Mutations in a minibinder against a Eubacteriales phenylacetic acid degradation protein

The starting design is a 92-residue minibinder that lays three strands across the β-sheet of its target, a phenylacetic acid degradation protein from Eubacteriales. All structures and effects described here are computed predictions, not measurements.

Target sequence: MYNDLKSAIEFFKNDKFAASTGVEILSVETGRAVCALEISQGHVNSDGFVQGGVIFTLADSAFAVAANLGTADDCCVVTTQSNINFLSPAASGRLVAEAVCVRDGHSVSVYKVTVSDETNNPIAFATFTGYKVKK

Starting design: GYFEEAYQRYAAVIRAYSSETGWTLLDINAFEVIFDDYDDDDDDDDYDDDDTEFFMTVILMSPDGNFVPIIFNMNDVPVEDLYDYVDEEVNQ

Predicted structure:
Amino acid sequence: MYNDLKSAIEFFKNDKFAASTGVEILSVETGRAVCALEISQGHVNSDGFVQGGVIFTLADSAFAVAANLGTADDCCVVTTQSNINFLSPAASGRLVAEAVCVRDGHSVSVYKVTVSDETNNPIAFATFTGYKVKK
Amino acid sequence: GYFEEAYQRYAAVIRAYSSETGWTLLDINAFEVIFDDYDDDDDDDDYDDDDTEFFMTVILMSPDGNFVPIIFNMNDVPVEDLYDYVDEEVNQ
């Protein structure tokens, strides 16, 4: 699928939803990825806070980038379970998501994702369970 | 079953930690994952519950209002080690 940051960025250009949301890939390595997002007016609710769905999309993208590194072209990792806790609201600036592998099995993996703002204030914490499927 | 019993034992330790240290417990969540990595001499086509691992997430808040999220695999952290494990995690 991809083996480094450059090929990951090229591959994920085809994720139109994440791209339209504004998700950027900052780094990827075995068991870890970092993604970021600049908050814009299209992200906020009527109270001026970032929609939870935007935060989840950023977290999900970081998970997907990390979990799919080095997978064969006829395989991909799909999400089978996720949980998210929204810890603090966000309104402006940059959000950063770091996905880190907690457990990596043959077909199943578990990741944590921490979403923080520019001052490292925790915005959200998520878990993702991935399952490798073959086409 | 084992998952519910394990949850209650682990949750009791987390609640004791919160009570004794003044960290506020905001959330405990647990989930199981069935892995297909093991073949423990079972040739049946039944699922093998021995391949099930249990994960717990805990959200704690310091007395100063700082959130610390924790995730761990119960297979890696025995309940008798949990109190010290949590203390180490929140004081990193």

The binder's first strand carries F31, V33 and F35, which lie over target Q81, R103, G105, V108, V110, T127 and T129, and D27, which hydrogen-bonds to target N85. In the following loop, D36 and D37 hydrogen-bond to target S107 and the H106 backbone, respectively. On the second strand, E53 forms a salt bridge with target R103, beside F55. Binder T57, I59, F67, P69 and I71 cover the side around target L87 and F125.

Mutations always refer to the binder. Each variant is compared with the working design, the best found up to that point.

1. For Y38→P + D81→G, the model indicates essentially unaltered binding. Loop residue Y38 only grazes target R103, and the proline rests against target H106 instead. Binder position 81, in the third helix, has no lasting target contact in either form. Both sites appear peripheral, and the starting design is retained.

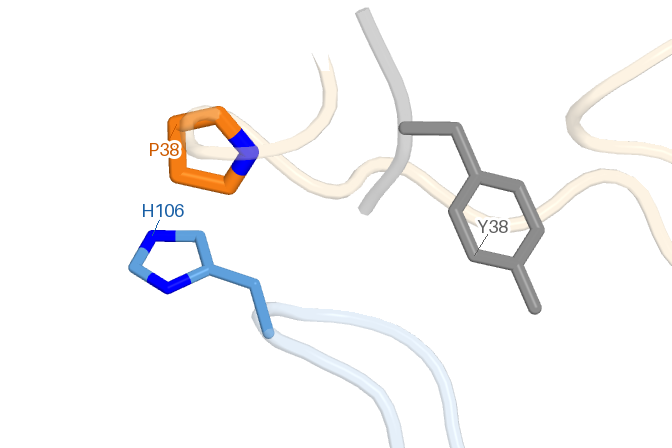
Y38→P beside target H106, with the old binder overlaid on the new pose, the old side chain gray, the new one orange and the target residue blue. Here and below, any dashes link polar atoms that lie close in one sampled model; the text counts only contacts that most of the models share.

2. If F55→Y + I71→L is made, binding is likely to be comparable. F55 touches target V102, R103 and V110, whereas tyrosine keeps only V110. On the third strand, leucine preserves the isoleucine's contacts with target V102, K112 and F125 and adds T127. The loss and gain may offset each other, and neither mutation is kept.

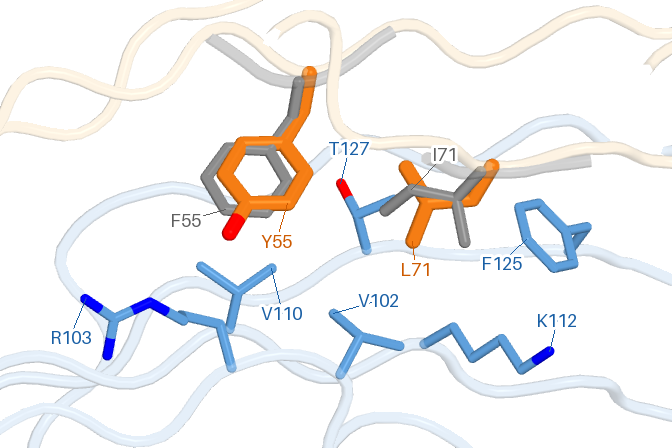
I71→L and F55→Y with target V102, R103, V110, K112, F125 and T127.

3. D36→S + F55→I + F67→L is predicted to be very harmful to binding. The mutations shorten the side chain that hydrogen-bonds to target S107 and remove aromatic rings from target V110 and L87. The model cannot place this variant reliably, so there are no new contacts to interpret, and it is discarded.

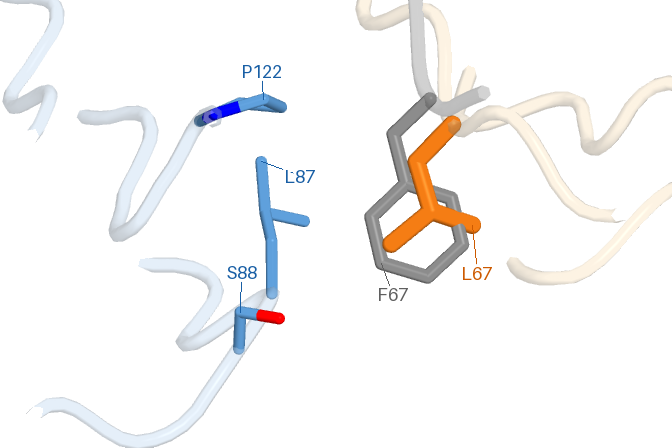
F67→L with target L87, S88 and P122.

4. By the model's reckoning, E53→W + T57→I is a weaker binder than the working design. On the second strand, isoleucine extends the threonine's contact with target F125 to N83 and T127. Tryptophan lies against target R103 but cannot form the glutamate's salt bridge, and neighboring F55 loses that arginine. The missing charge pair is a plausible cause, and the variant is dropped.

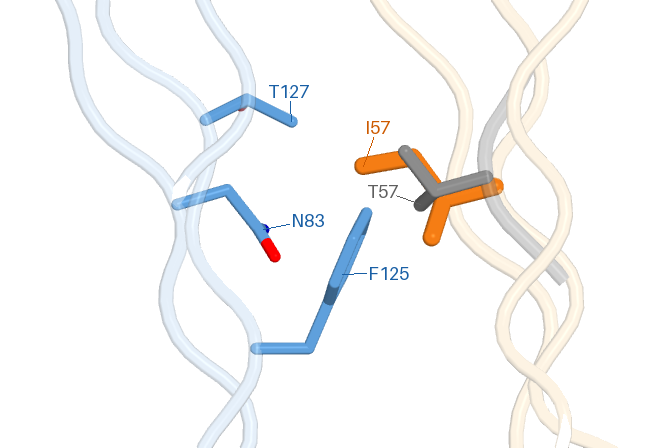
T57→I with target N83, F125 and T127.

5. Model output for D36→A + E53→Y shows severely impaired binding. Alanine cannot hydrogen-bond through its side chain and scarcely reaches target S107. Tyrosine lies against target R103 and hydrogen-bonds to it, but lacks a charge. Losing both carboxylates probably loosens this end of the interface, and the working design stands.

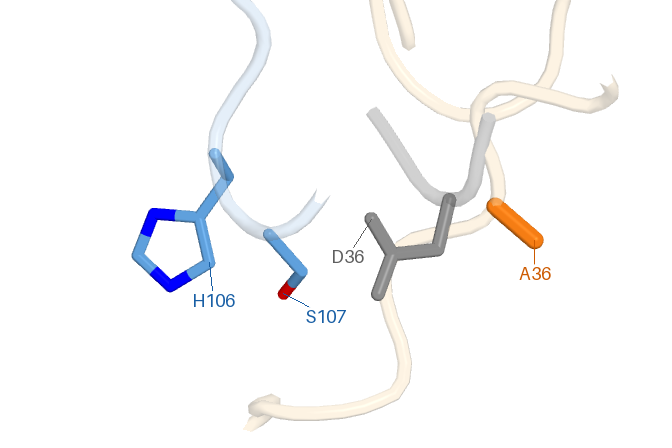
D36→A with target H106 and S107.

6. With N29→P + I34→V + F67→R + N73→K, binding is likely to be poorer. Arginine keeps the contact with target L87 and adds a backbone hydrogen bond, while position 34 remains marginal. Proline sits more closely on target N83 but removes a backbone NH from the first strand, and lysine brings positive charge near target R103. Either of these last two could be costly. The variant is set aside.

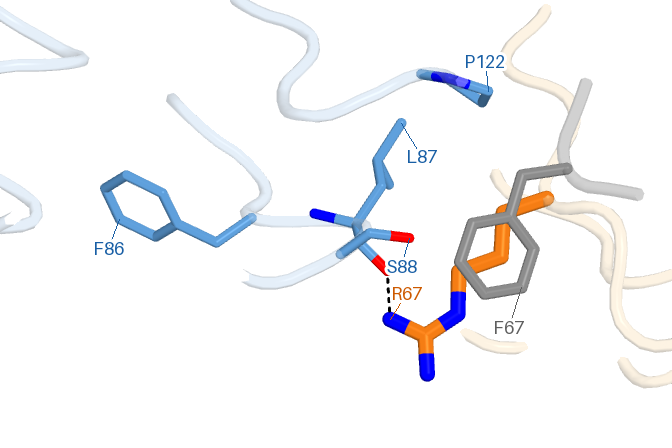
F67→R with target F86, L87, S88 and P122.

7. F31→Y + D37→H + F67→L is predicted to be of little consequence. Tyrosine only brushes target Q81, V110 and T127, where phenylalanine sits snugly, and histidine gives up the hydrogen bond to the target H106 backbone. The contacts do not explain why these losses are tolerated. Leucine still covers target L87, which points to D36→S or F55→I as the likelier problem in variant 3. Nothing is carried forward.

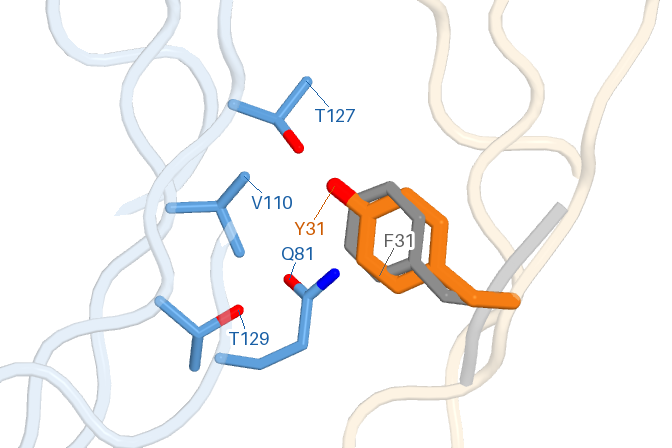
F31→Y with target Q81, V110, T127 and T129.

8. The model rates I34→V + D48→L + I71→L a stronger binder than the working design. L71 again adds target T127, and binder V33 gains target V110, although F55 loses target V102. Position 34 still only skims target V108, and position 48, in the second helix, has no stable contact. Broader packing may help, but I71→L brings no net gain in variant 2, so the cause is uncertain. This becomes the working design.

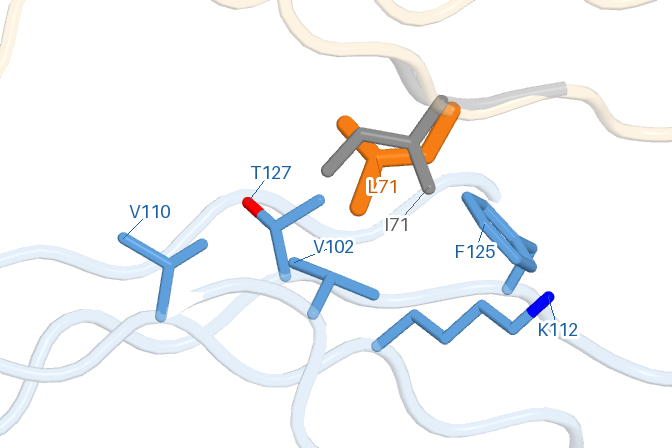
I71→L with target V102, V110, K112, F125 and T127.

9. For D27→N + T57→I + P63→K, modelled binding is about the same. Asparagine keeps the hydrogen bond to target N85, which suggests that no charge is needed there. I57 again spreads over target N83, F125 and T127, and loop position 63 stays clear of the target. The tolerance of I57 here supports E53→W as the liability in variant 4. The working design is unchanged.

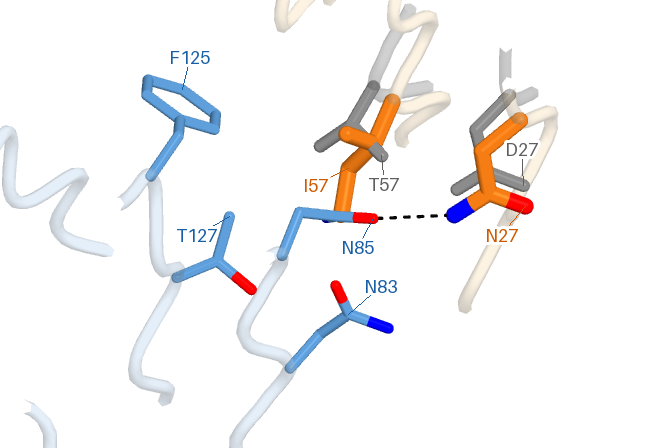
T57→I and D27→N with target N83, N85, F125 and T127.

10. If Y38→F + F67→Y + I70→Q + L71→N is made, poorer binding is expected. F38 leaves the target, Q70 only grazes target F125, and Y67 adds a backbone hydrogen bond to its contact with target L87. Asparagine at 71 loses target V102 and places a polar amide against target F125, probably a poor substitute for leucine. Binder V33 and I59 also lose contacts, and the variant is not kept.

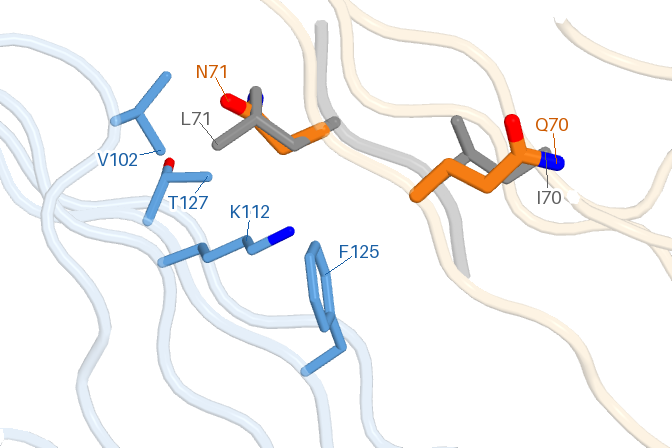
L71→N and I70→Q with target V102, K112, F125 and T127.

11. For binding, F35→Y + Y38→S is predicted to be harmful. Tyrosine lies on target R103 and V108 just as phenylalanine does, serine loses a faint contact with target H106, and binder V33 slips off target T129. These small changes do not clearly explain the result, although the added hydroxyl may be awkward to bury. The working design is retained.

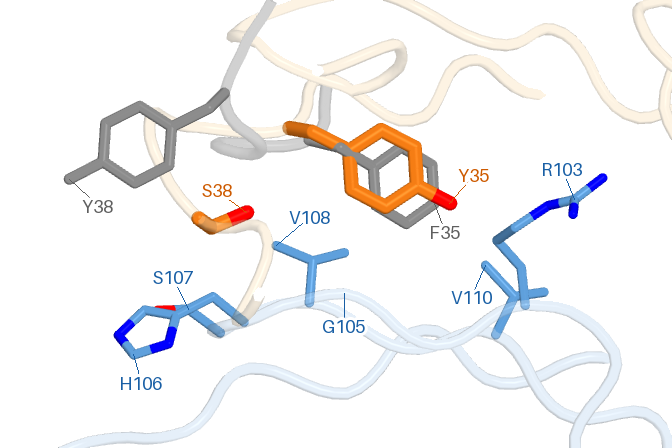
F35→Y and Y38→S with target R103, G105, H106, S107, V108 and V110.

12. By the model's reckoning, R9→E + F67→I binds more strongly than the working design. Isoleucine takes over the ring's contact with target L87, and position 9, in the first helix, makes no persistent contact before or after. The contacts therefore offer no explanation, though a β-branched residue generally suits a strand. Both mutations are carried forward.

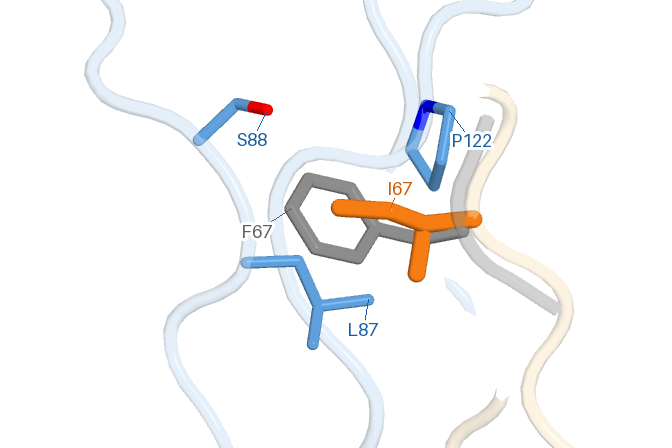
F67→I with target L87, S88 and P122.

13. Model output for D36→H + E53→W indicates impaired binding. In the working design, D36 hydrogen-bonds to both the side chain and backbone of target S107, whereas histidine merely brushes the loop. Tryptophan again removes the salt bridge from position 53 to target R103. Binder D51 pairs with the arginine instead, apparently without making up for the losses, and the variant is dropped.

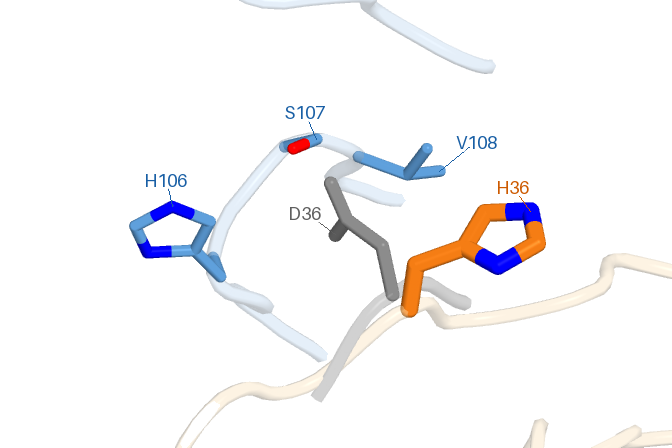
D36→H with target H106, S107 and V108.

14. With D36→W + D37→W + I67→N + P69→V, binding is likely to be far poorer. The tryptophans rest on target Y131 and H106, but the aspartates' hydrogen bonds are gone, as is the salt bridge that D37 makes to target R103 in the working design. N67 hardly reaches target L87, although V69 now touches it as well as F125. Bulk seems unable to replace the loop's polar contacts, and the variant is discarded.

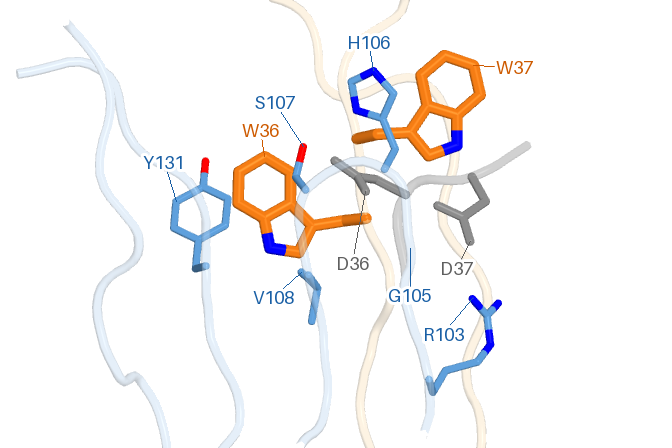
D36→W and D37→W with target R103, G105, H106, S107, V108 and Y131.

15. F35→Q + D37→P is predicted to harm binding. Glutamine leaves target R103 and forms hydrogen bonds along target H106, S107 and V108. However, proline loses every contact of D37, and D36 exchanges its hydrogen bonds to target S107 for one made through its own backbone. The new network appears to be worth less than the one it displaces, so the working design stands.

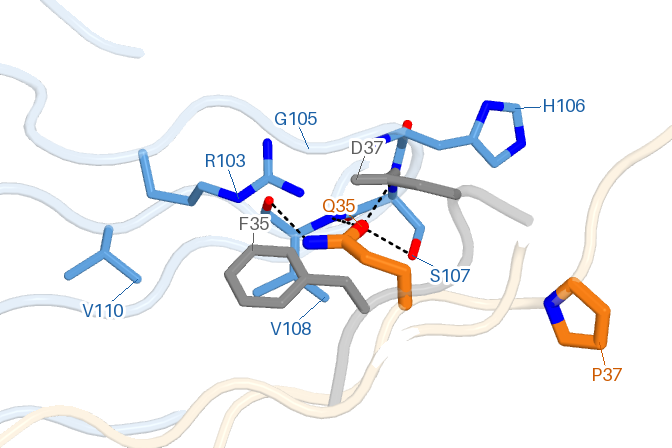
F35→Q and D37→P with target R103, G105, H106, S107, V108 and V110.

16. The model rates Y2→E + I14→V + D45→E + T57→I a stronger binder than the working design. The first three mutations lie in helices and make no sustained target contact. I57 covers target N83, F125 and T127, where threonine reaches only F125, and binder N29 gains a hydrogen bond to target N83. Fuller packing may contribute, but T57→I gives no net gain in variants 4 and 9, so the helix changes may also matter. All four are kept.

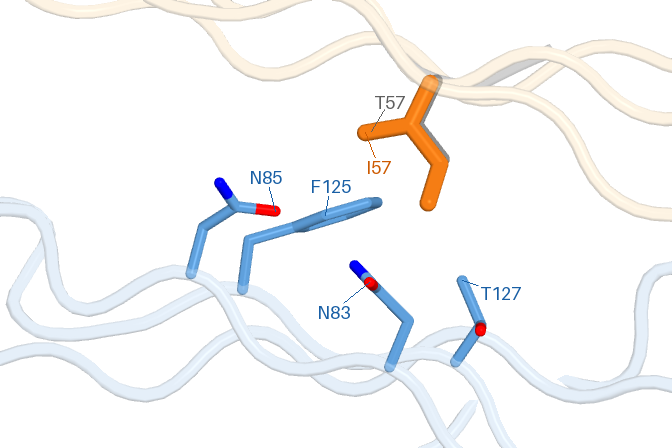
T57→I with target N83, N85, F125 and T127.

Variant 16 is the best design overall, combining the mutations of variants 8, 12 and 16. Its interface is modelled with confidence, and it is predicted to bind far better than the starting design.

Final design: GEFEEAYQEYAAVVRAYSSETGWTLLDINAFEVVFDDYDDDDDDEDYLDDDTEFFMIVILMSPDGNIVPILFNMNDVPVEDLYDYVDEEVNQ

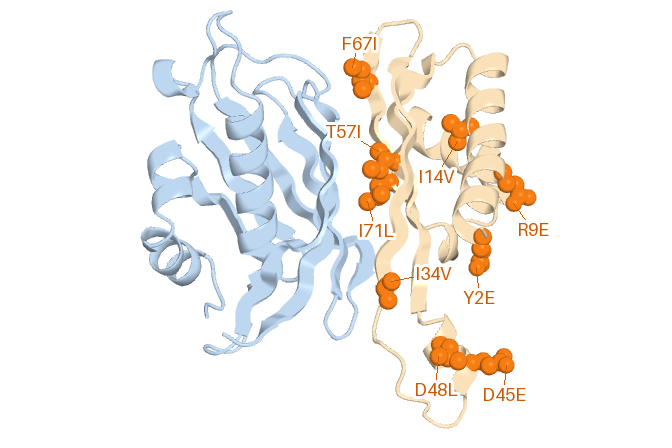
The whole final complex, with the target pale blue, the binder pale orange and side chains that differ from the start as orange spheres.

Against this target, the predictions favor a nonpolar sheet face with polar anchors at its edges. Binder F31, V33, F35 and F55 cover the area around target V108 and V110. I57, P69 and L71 gather around target F125, and the aliphatic I67 meets target L87. At one edge, D27 and N29 hydrogen-bond to target N85 and N83, with I59 also against N85, and an amide appears adequate at 27. At the other, the predictions favor carboxylates: D36 for target S107, and E53, supported by the more tolerant D37, for target R103.

Every variant that replaces D36, E53 or F35 is predicted to bind worse, although no mutation is tested alone. The predictions thus argue against exchanging these carboxylates for uncharged or bulky residues and, more tentatively, against polar side chains at 35 and 71. Extra contacts or hydrogen bonds do not by themselves ensure better predicted binding.